# Reading a minibinder interface on ribonuclease P protein

A tyrosine on a helix, with phenylalanines nearby, gives an aromatic character to this otherwise largely charged and polar site. The target is the ribonuclease P protein component from Planctomycetaceae.

Target sequence: MLDHSSMKTKSANSSTENSTGESQRFTRAQRLRSGRDFERVYARKLRAGNEHLLIFADRSPTQTTRIGLSVSRKNGNSVIRHRIRRLLKEAFRLAQHDIPEGIDMILIPRPGSNSTVLDYQKALVSLSRKLTRRIASD

Starting binder, 81 residues: QNEDDVDYENPIIQKFLDLFPDLFVALLKSKEAGEKIKEILEEFLRKNGKKISKKDYKFIKDMAESMVDDADGFKKEFKQQ

Backbone model:
Amino acid sequence: MLDHSSMKTKSANSSTENSTGESQRFTRAQRLRSGRDFERVYARKLRAGNEHLLIFADRSPTQTTRIGLSVSRKNGNSVIRHRIRRLLKEAFRLAQHDIPEGIDMILIPRPGSNSTVLDYQKALVSLSRKLTRRIASD
Amino acid sequence: QNEDDVDYENPIIQKFLDLFPDLFVALLKSKEAGEKIKEILEEFLRKNGKKISKKDYKFIKDMAESMVDDADGFKKEFKQQ
């Protein structure tokens, strides 16, 4: 089913939060990749963190939530860092319908946390909601 | 339990997190900023390091190293016109 629960429309109330599963891909439109984007997000100086992730955030200019990844060499060698990036992308892909829209986030995984995909999912949902409330209330 | 790791509400951690973006931007825009930024971070840790936990100290060092690695990667791939 192409889903839809009705919806088909992006009008305000039938948003995609119904979790149909159809939009679980992680696309290039959901990536923060440029130094200018990182500069802008960092310059907002808005952040939240826990034992799995530190996230810096800003309002997205595109209405689509986007993530950038900052995985330091302290997390391990290139093979380990590639795996952490894959786990973060997977966590975002799986959690994206529980994450607020319209936020740009730089994800900084904590070295040595040994986090699972589920740990990253929970952190993403929790921290992104906290950050979005702070953006809205500034 | 939450006394585990970094105390994100500690004022010294907050000062560092305010400083971090400015240092990152400087690294992104200048090929020679690295040594100066290392000095700034060392002075920050010298001034404040005895007033924070070992876990918070390690957090600051890890973030500083990550900042340098990321800026170097972006310089190679971004068009800084």

All structures and binding effects described here are computed, not measured.

At the start, the binder's first helix lies against the target's Tyr42, Lys45 and Arg47, and its third helix against the target's Ser70, Ser72, Arg73 and Lys74. Every change is made to the binder, and each trial is built on and compared with the running best.

## Trial 1

What happens with methionine in place of Phe24 and glutamine in place of Asp70?

Prediction: Binding is computed to be much stronger, and both changes enter the running best. Met24, in the first helix, keeps the target's Tyr42 but gives up its Phe38, which the binder's Phe78 now touches. Gln70, in the third helix, still hydrogen-bonds to the target's Ser70 and now rests against its Ser72. Flexible, neutral side chains may fit better here, but neither change is tested alone.

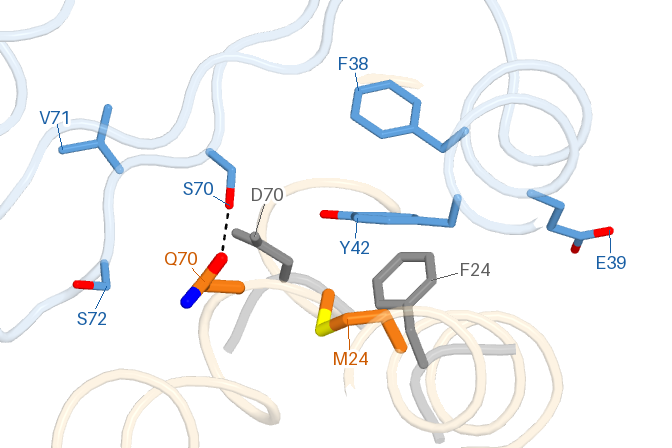
Met24 and Gln70 near the target's Phe38, Tyr42, Ser70 and Ser72, with old side chains gray, new ones orange and target residues blue. Here and below, any dashes link polar atoms that lie close in one sampled model; only those that persist from model to model count as bonds in the text.

## Trial 2

What about aspartate in place of Lys58 and glutamine in place of Ser66, both in the third helix?

Prediction: The pair is computed to be unfavorable and is dropped. Position 58 has no lasting target contact either way. Ser66 only grazes the target, whereas Gln66 packs against the target's Ser70, Ser72 and Ile108 and hydrogen-bonds to the Ser72 backbone. These added contacts do not explain the decline.

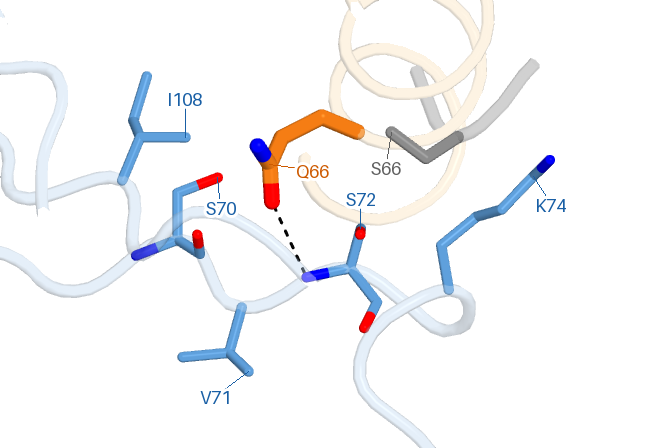
Glutamine in place of Ser66, near the target's Ser70, Ser72 and Ile108.

## Trial 3

How does the design fare with methionine in place of Gln1 and alanine in place of Pro21?

Prediction: Computed binding is about the same, so the running best stands. The terminal residue hardly engages the target. In the first helix, Pro21 touches the target's Tyr42, Lys45 and Phe56, while Ala21 retains only Tyr42. New packing by the binder's Asp18 and Val25 may compensate.

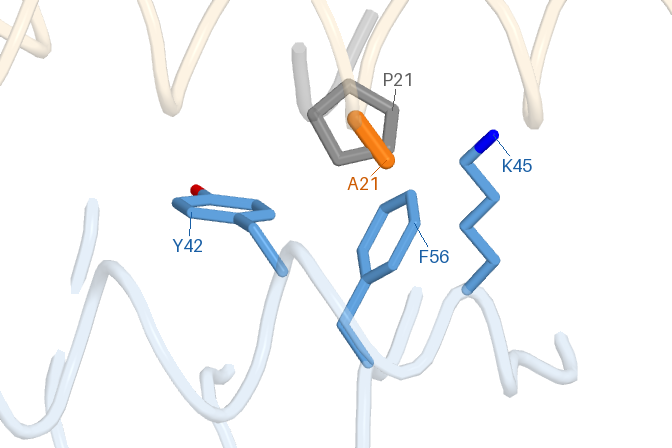
Alanine in place of Pro21, beside the target's Tyr42, Lys45 and Phe56.

## Trial 4

What follows from arginine in place of Phe59 and methionine in place of Gln81?

Prediction: The changes are computed to be strongly unfavorable and are discarded. Phe59, in the third helix, lies against the target's Leu54 and Arg110. Arg59 loses that packing and brings positive charge near Arg110, whose salt bridge to the binder's Asp5 disappears. Repulsion and lost packing are the likely causes, since terminal position 81 has little contact to lose.

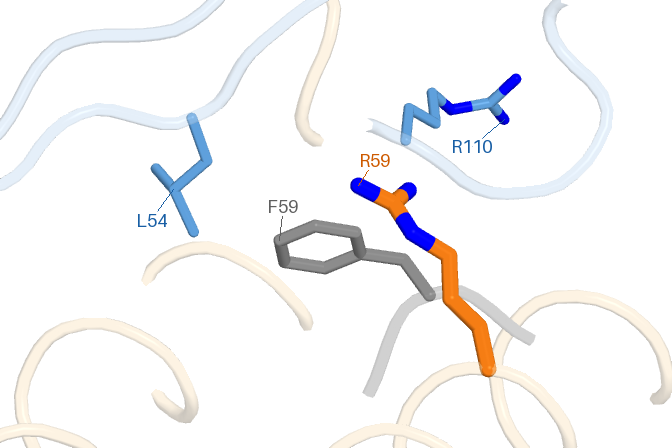
Arginine in place of Phe59, with the target's Leu54 and Arg110.

## Trial 5

What is the effect of glycine in place of Ser30 and arginine in place of Phe78?

Prediction: There is little change in computed binding, and neither is kept. Loop position 30 stays clear of the target. Phe78, late in the third helix, covers the target's Arg33, Ser34, Gly35 and Phe38, whereas Arg78 makes no steady contact. That packing appears dispensable.

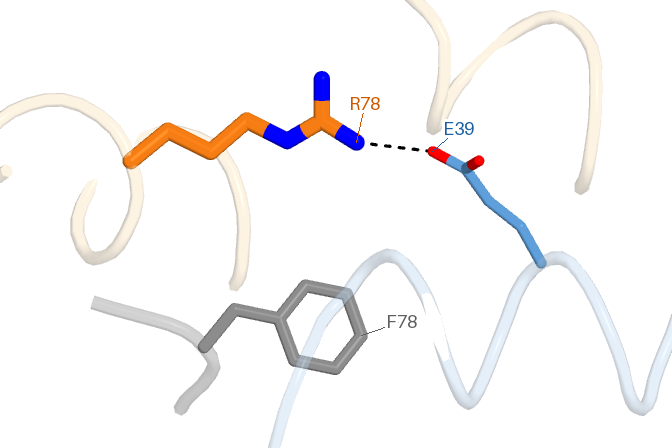
Arginine in place of Phe78, with the target's Glu39 and the old binder laid onto the new pose.

## Trial 6

What happens with isoleucine in place of Phe20 and tryptophan in place of Glu65?

Prediction: Predicted binding is much weaker, and the pair is rejected. Phe20, in the first helix, sits against the target's Tyr42 and Phe56, while Glu65, in the third, forms a salt bridge with its Lys74. The variant cannot be placed reliably, so its contacts are unknown. Losing the aromatic ring, the charge or both could be responsible.

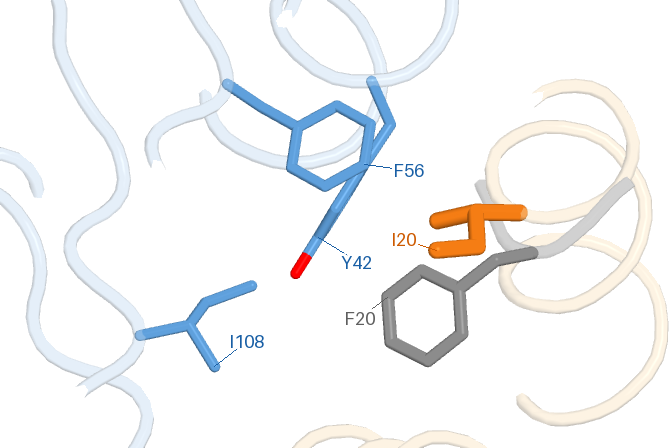
Isoleucine in place of Phe20, near the target's Tyr42, Phe56 and Ile108.

## Trial 7

And with lysine in place of Leu28 and arginine in place of Glu65?

Prediction: This pair is computed to be highly unfavorable and is set aside. Its position on the target is uncertain too. Leu28, in the first helix, packs against the target's Glu39, and Arg65 reverses the charge that pairs with the target's Lys74. Glu65 is replaced in both this trial and the previous one, which suggests it matters, though neither isolates it.

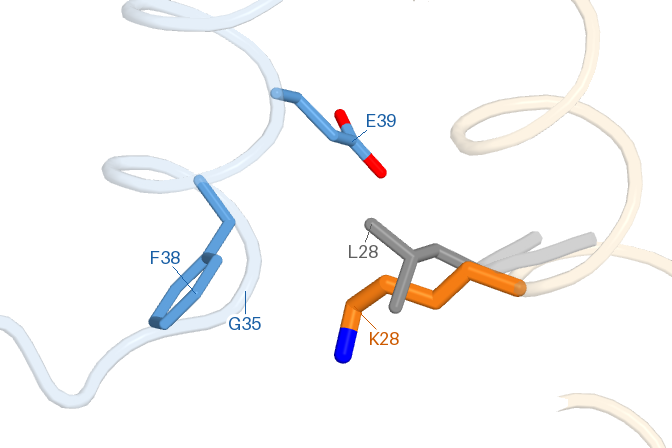
Lysine in place of Leu28, near the target's Gly35, Phe38 and Glu39.

## Trial 8

What do arginine in place of Gln14 and tyrosine in place of Leu17 do in the first helix?

Prediction: They leave predicted binding far weaker and are not retained. Gln14 hydrogen-bonds to the target's Arg47, which Arg14 only brushes. Tyr17 keeps leucine's contact with Arg47 and also reaches the target's Leu54 and Arg110, while the binder's Asp5 and Met63 lose their respective contacts with Arg110 and Leu54. The larger ring may displace useful neighbors, and Arg14 may be repelled by Arg47.

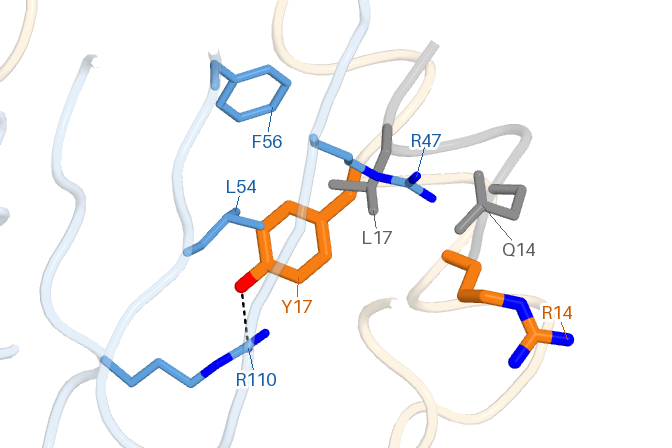
Arg14 and Tyr17 beside the target's Arg47, Leu54 and Arg110.

## Trial 9

What comes of leucine in place of Phe78 and glutamate in place of Gln81?

Prediction: The pair is computed to be roughly neutral, leaving the running best as it is. Leu78 keeps the target's Arg33 and Ser34 but loses its Gly35 and Phe38. Glu81 turns a glancing contact with the target's Arg28 into a salt bridge. An ion pair at a chain end may be too mobile to add much.

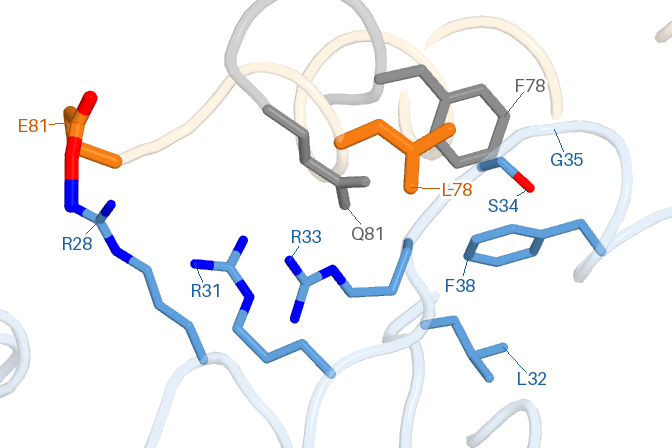
Leu78 and Glu81 near the target's Arg28, Arg33, Ser34 and Phe38.

## Trial 10

How about valine in place of Gln14 and valine in place of Phe78?

Prediction: Computed binding is essentially unchanged, and neither is adopted. Val14 gives up the hydrogen bonding to the target's Arg47, and Val78 touches only the target's Ser34. Losing Gln14's hydrogen bonding is therefore unlikely to explain trial 8 by itself.

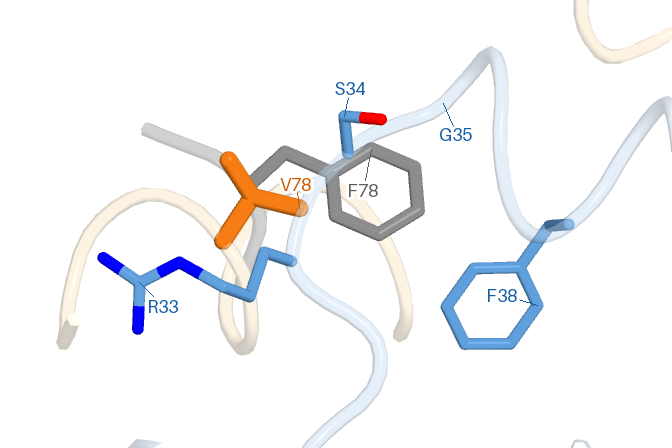
Valine in place of Phe78, by the target's Arg33, Ser34, Gly35 and Phe38.

## Trial 11

What results from aspartate in place of Gln70 and alanine in place of Glu77, both in the third helix?

Prediction: Much weaker binding is predicted, so both are dropped. Asp70 stays against the target's Ser72 but trades the hydrogen bond to its Ser70 for a salt bridge with its Arg73. Ala77 loses glutamate's salt bridge to the target's Arg31. The result fits a preference for a longer residue at binder position 70, though losing Glu77 could also account for it.

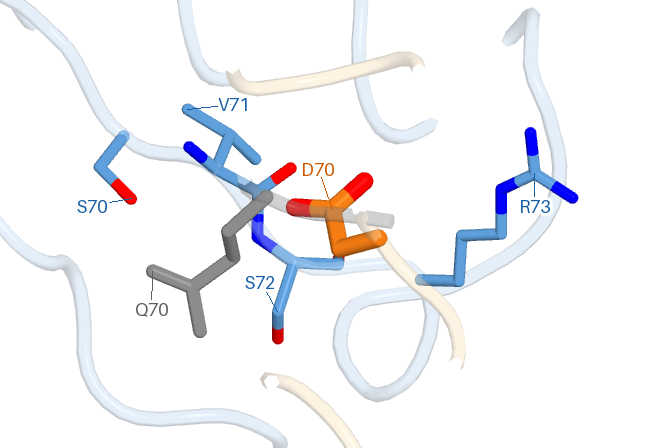
Aspartate in place of Gln70, near the target's Ser70, Ser72 and Arg73.

## Trial 12

What happens with lysine in place of Gln1 and arginine in place of Gln70?

Prediction: The pair is computed to be favorable, and both changes join the running best. Arg70 preserves glutamine's contacts with the target's Ser70 and Ser72 and adds hydrogen bonding to the Ser70 backbone. Its length and hydrogen-bond donors seem to suit this strand. Lys1 has no steady contact, making Arg70 the likelier contributor, although it is not tested alone.

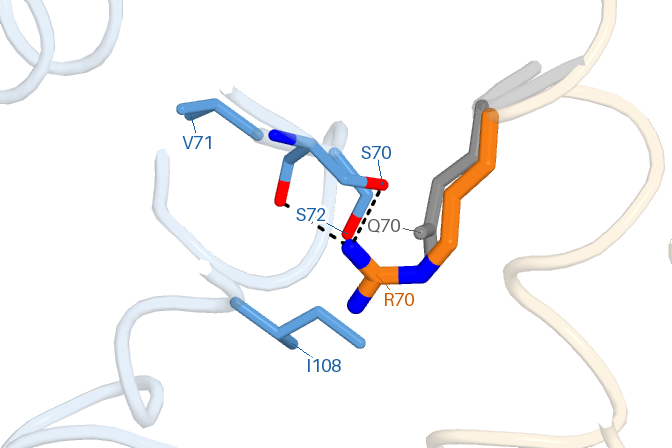
Arginine in place of Gln70, near the target's Ser70, Ser72 and Ile108.

## Trial 13

What about arginine in place of Pro21 and leucine in place of Phe78?

Prediction: Predicted binding becomes far weaker, and the variant, which has no dependable placement on the target, is discarded. Leu78 is tolerated in trial 9, so suspicion falls on Arg21. Proline nestles among the target's Tyr42, Lys45 and Phe56, where alanine also fits but a long, positive side chain may be crowded or repelled.

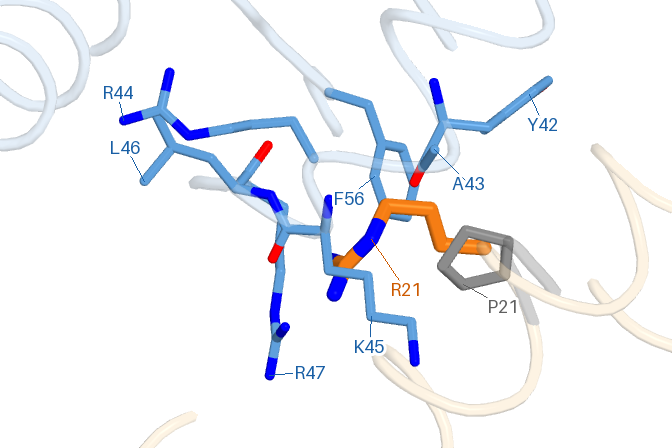
Arginine in place of Pro21, laid onto the earlier design's pose beside the target's Tyr42, Lys45 and Phe56.

## Trial 14

What is the effect of threonine in place of Asp5 and glutamate in place of Phe78?

Prediction: Computed binding holds about level, and the running best stays. In the opening loop, Thr5 loses aspartate's salt bridge to the target's Arg110 but also removes a like charge near its Glu51, effects that may cancel. Glu78 exchanges the ring's packing for a hydrogen bond to the backbone of the target's Gly35.

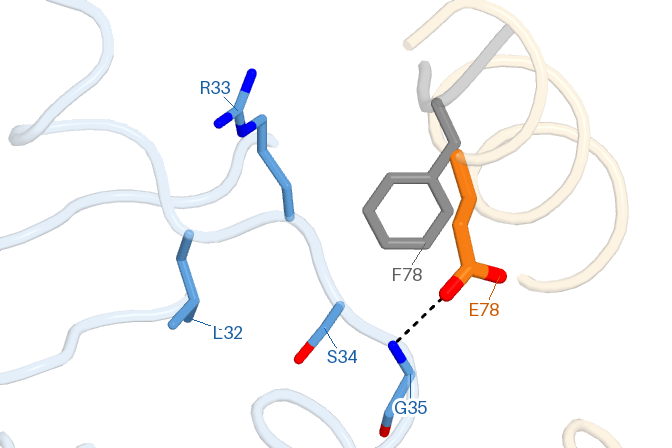
Glutamate in place of Phe78, near the target's Arg33, Ser34 and Gly35.

## Trial 15

How does the design respond to glutamine in place of Ser66 and alanine in place of Glu77?

Prediction: The combination is computed to be very unfavorable and is not kept. Gln66 goes beyond serine's light touch, hydrogen-bonding to the target's Ser72 and pressing on its Lys74. Meanwhile the binder's Asp69 loses contact with the target's Ser72 and Arg73 backbone, suggesting crowding. Position 77 has no steady contact before or after, though an indirect effect remains possible.

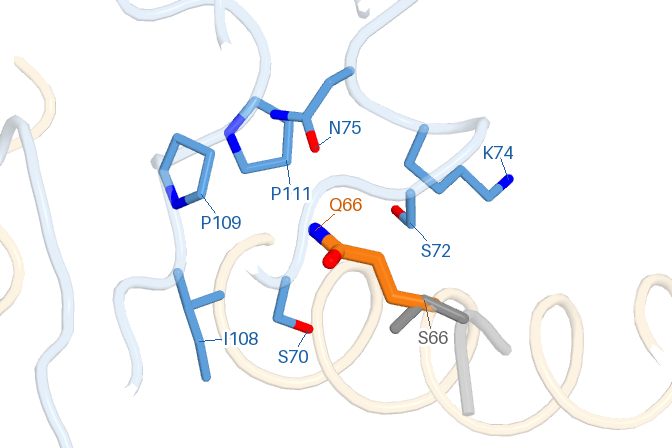
Glutamine in place of Ser66, near the target's Ser70, Ser72 and Lys74.

## Trial 16

What follows from glutamine in place of Ser66 and glutamine in place of Arg70?

Prediction: Predicted binding is much weaker, and both changes are rejected. Gln66 reaches farther than serine, hydrogen-bonding to the target's Ser70 and Ser72. Gln70 still bonds to the target's Ser70 but loses arginine's hold on that residue's backbone and shifts toward the target's Phe38 and Tyr42. The glutamines may compete for space, although undoing Arg70 probably contributes too.

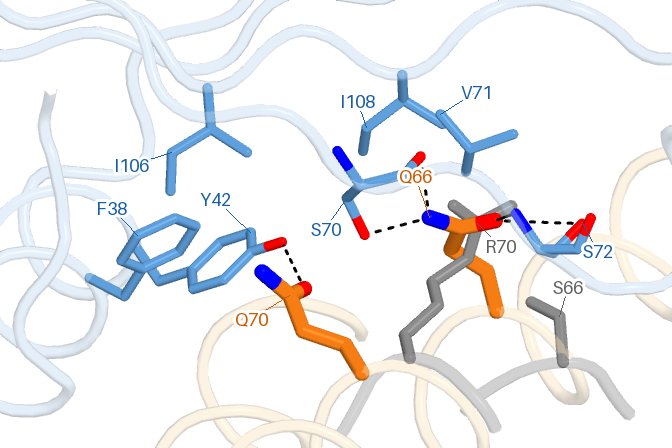
Gln66 and Gln70 among the target's Phe38, Tyr42, Ser70 and Ser72.

## What the target wants

The overall best is the trial 12 design, which carries Lys1, Met24 and Arg70. It has a confidently modelled interface and much stronger predicted binding than the start.

Final sequence: KNEDDVDYENPIIQKFLDLFPDLMVALLKSKEAGEKIKEILEEFLRKNGKKISKKDYKFIKDMAESMVDRADGFKKEFKQQ

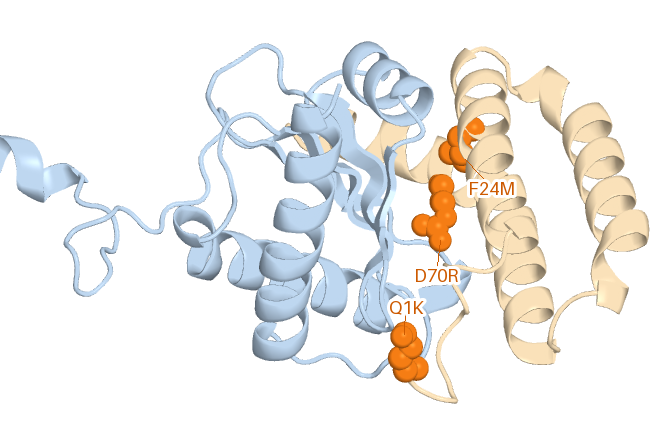
The final complex, with the target pale blue, the binder pale orange and side chains that differ from the start as orange spheres.

The predictions favor nonpolar packing around the target's Tyr42 and Phe56, supplied by the binder's Phe20, Met24 and a compact proline or alanine at 21. They also favor keeping the binder's Leu17, Leu28 and Phe59, with Glu65 facing the target's Lys74. At binder position 70, they favor a long hydrogen-bond donor, preferably arginine, reaching the target's Ser70, with a small serine nearby at binder position 66. Because changes come in pairs, these individual preferences are inferences.

Binder position 78 accepts varied chemistry, and the chain ends appear permissive. The predictions argue against arginine at binder positions 21, 59 and 65, near the target's positive charges, and against glutamine at 66, tyrosine at 17 or alanine at 77. They favor side chains that fit alongside their neighbors over those that simply touch more of the target.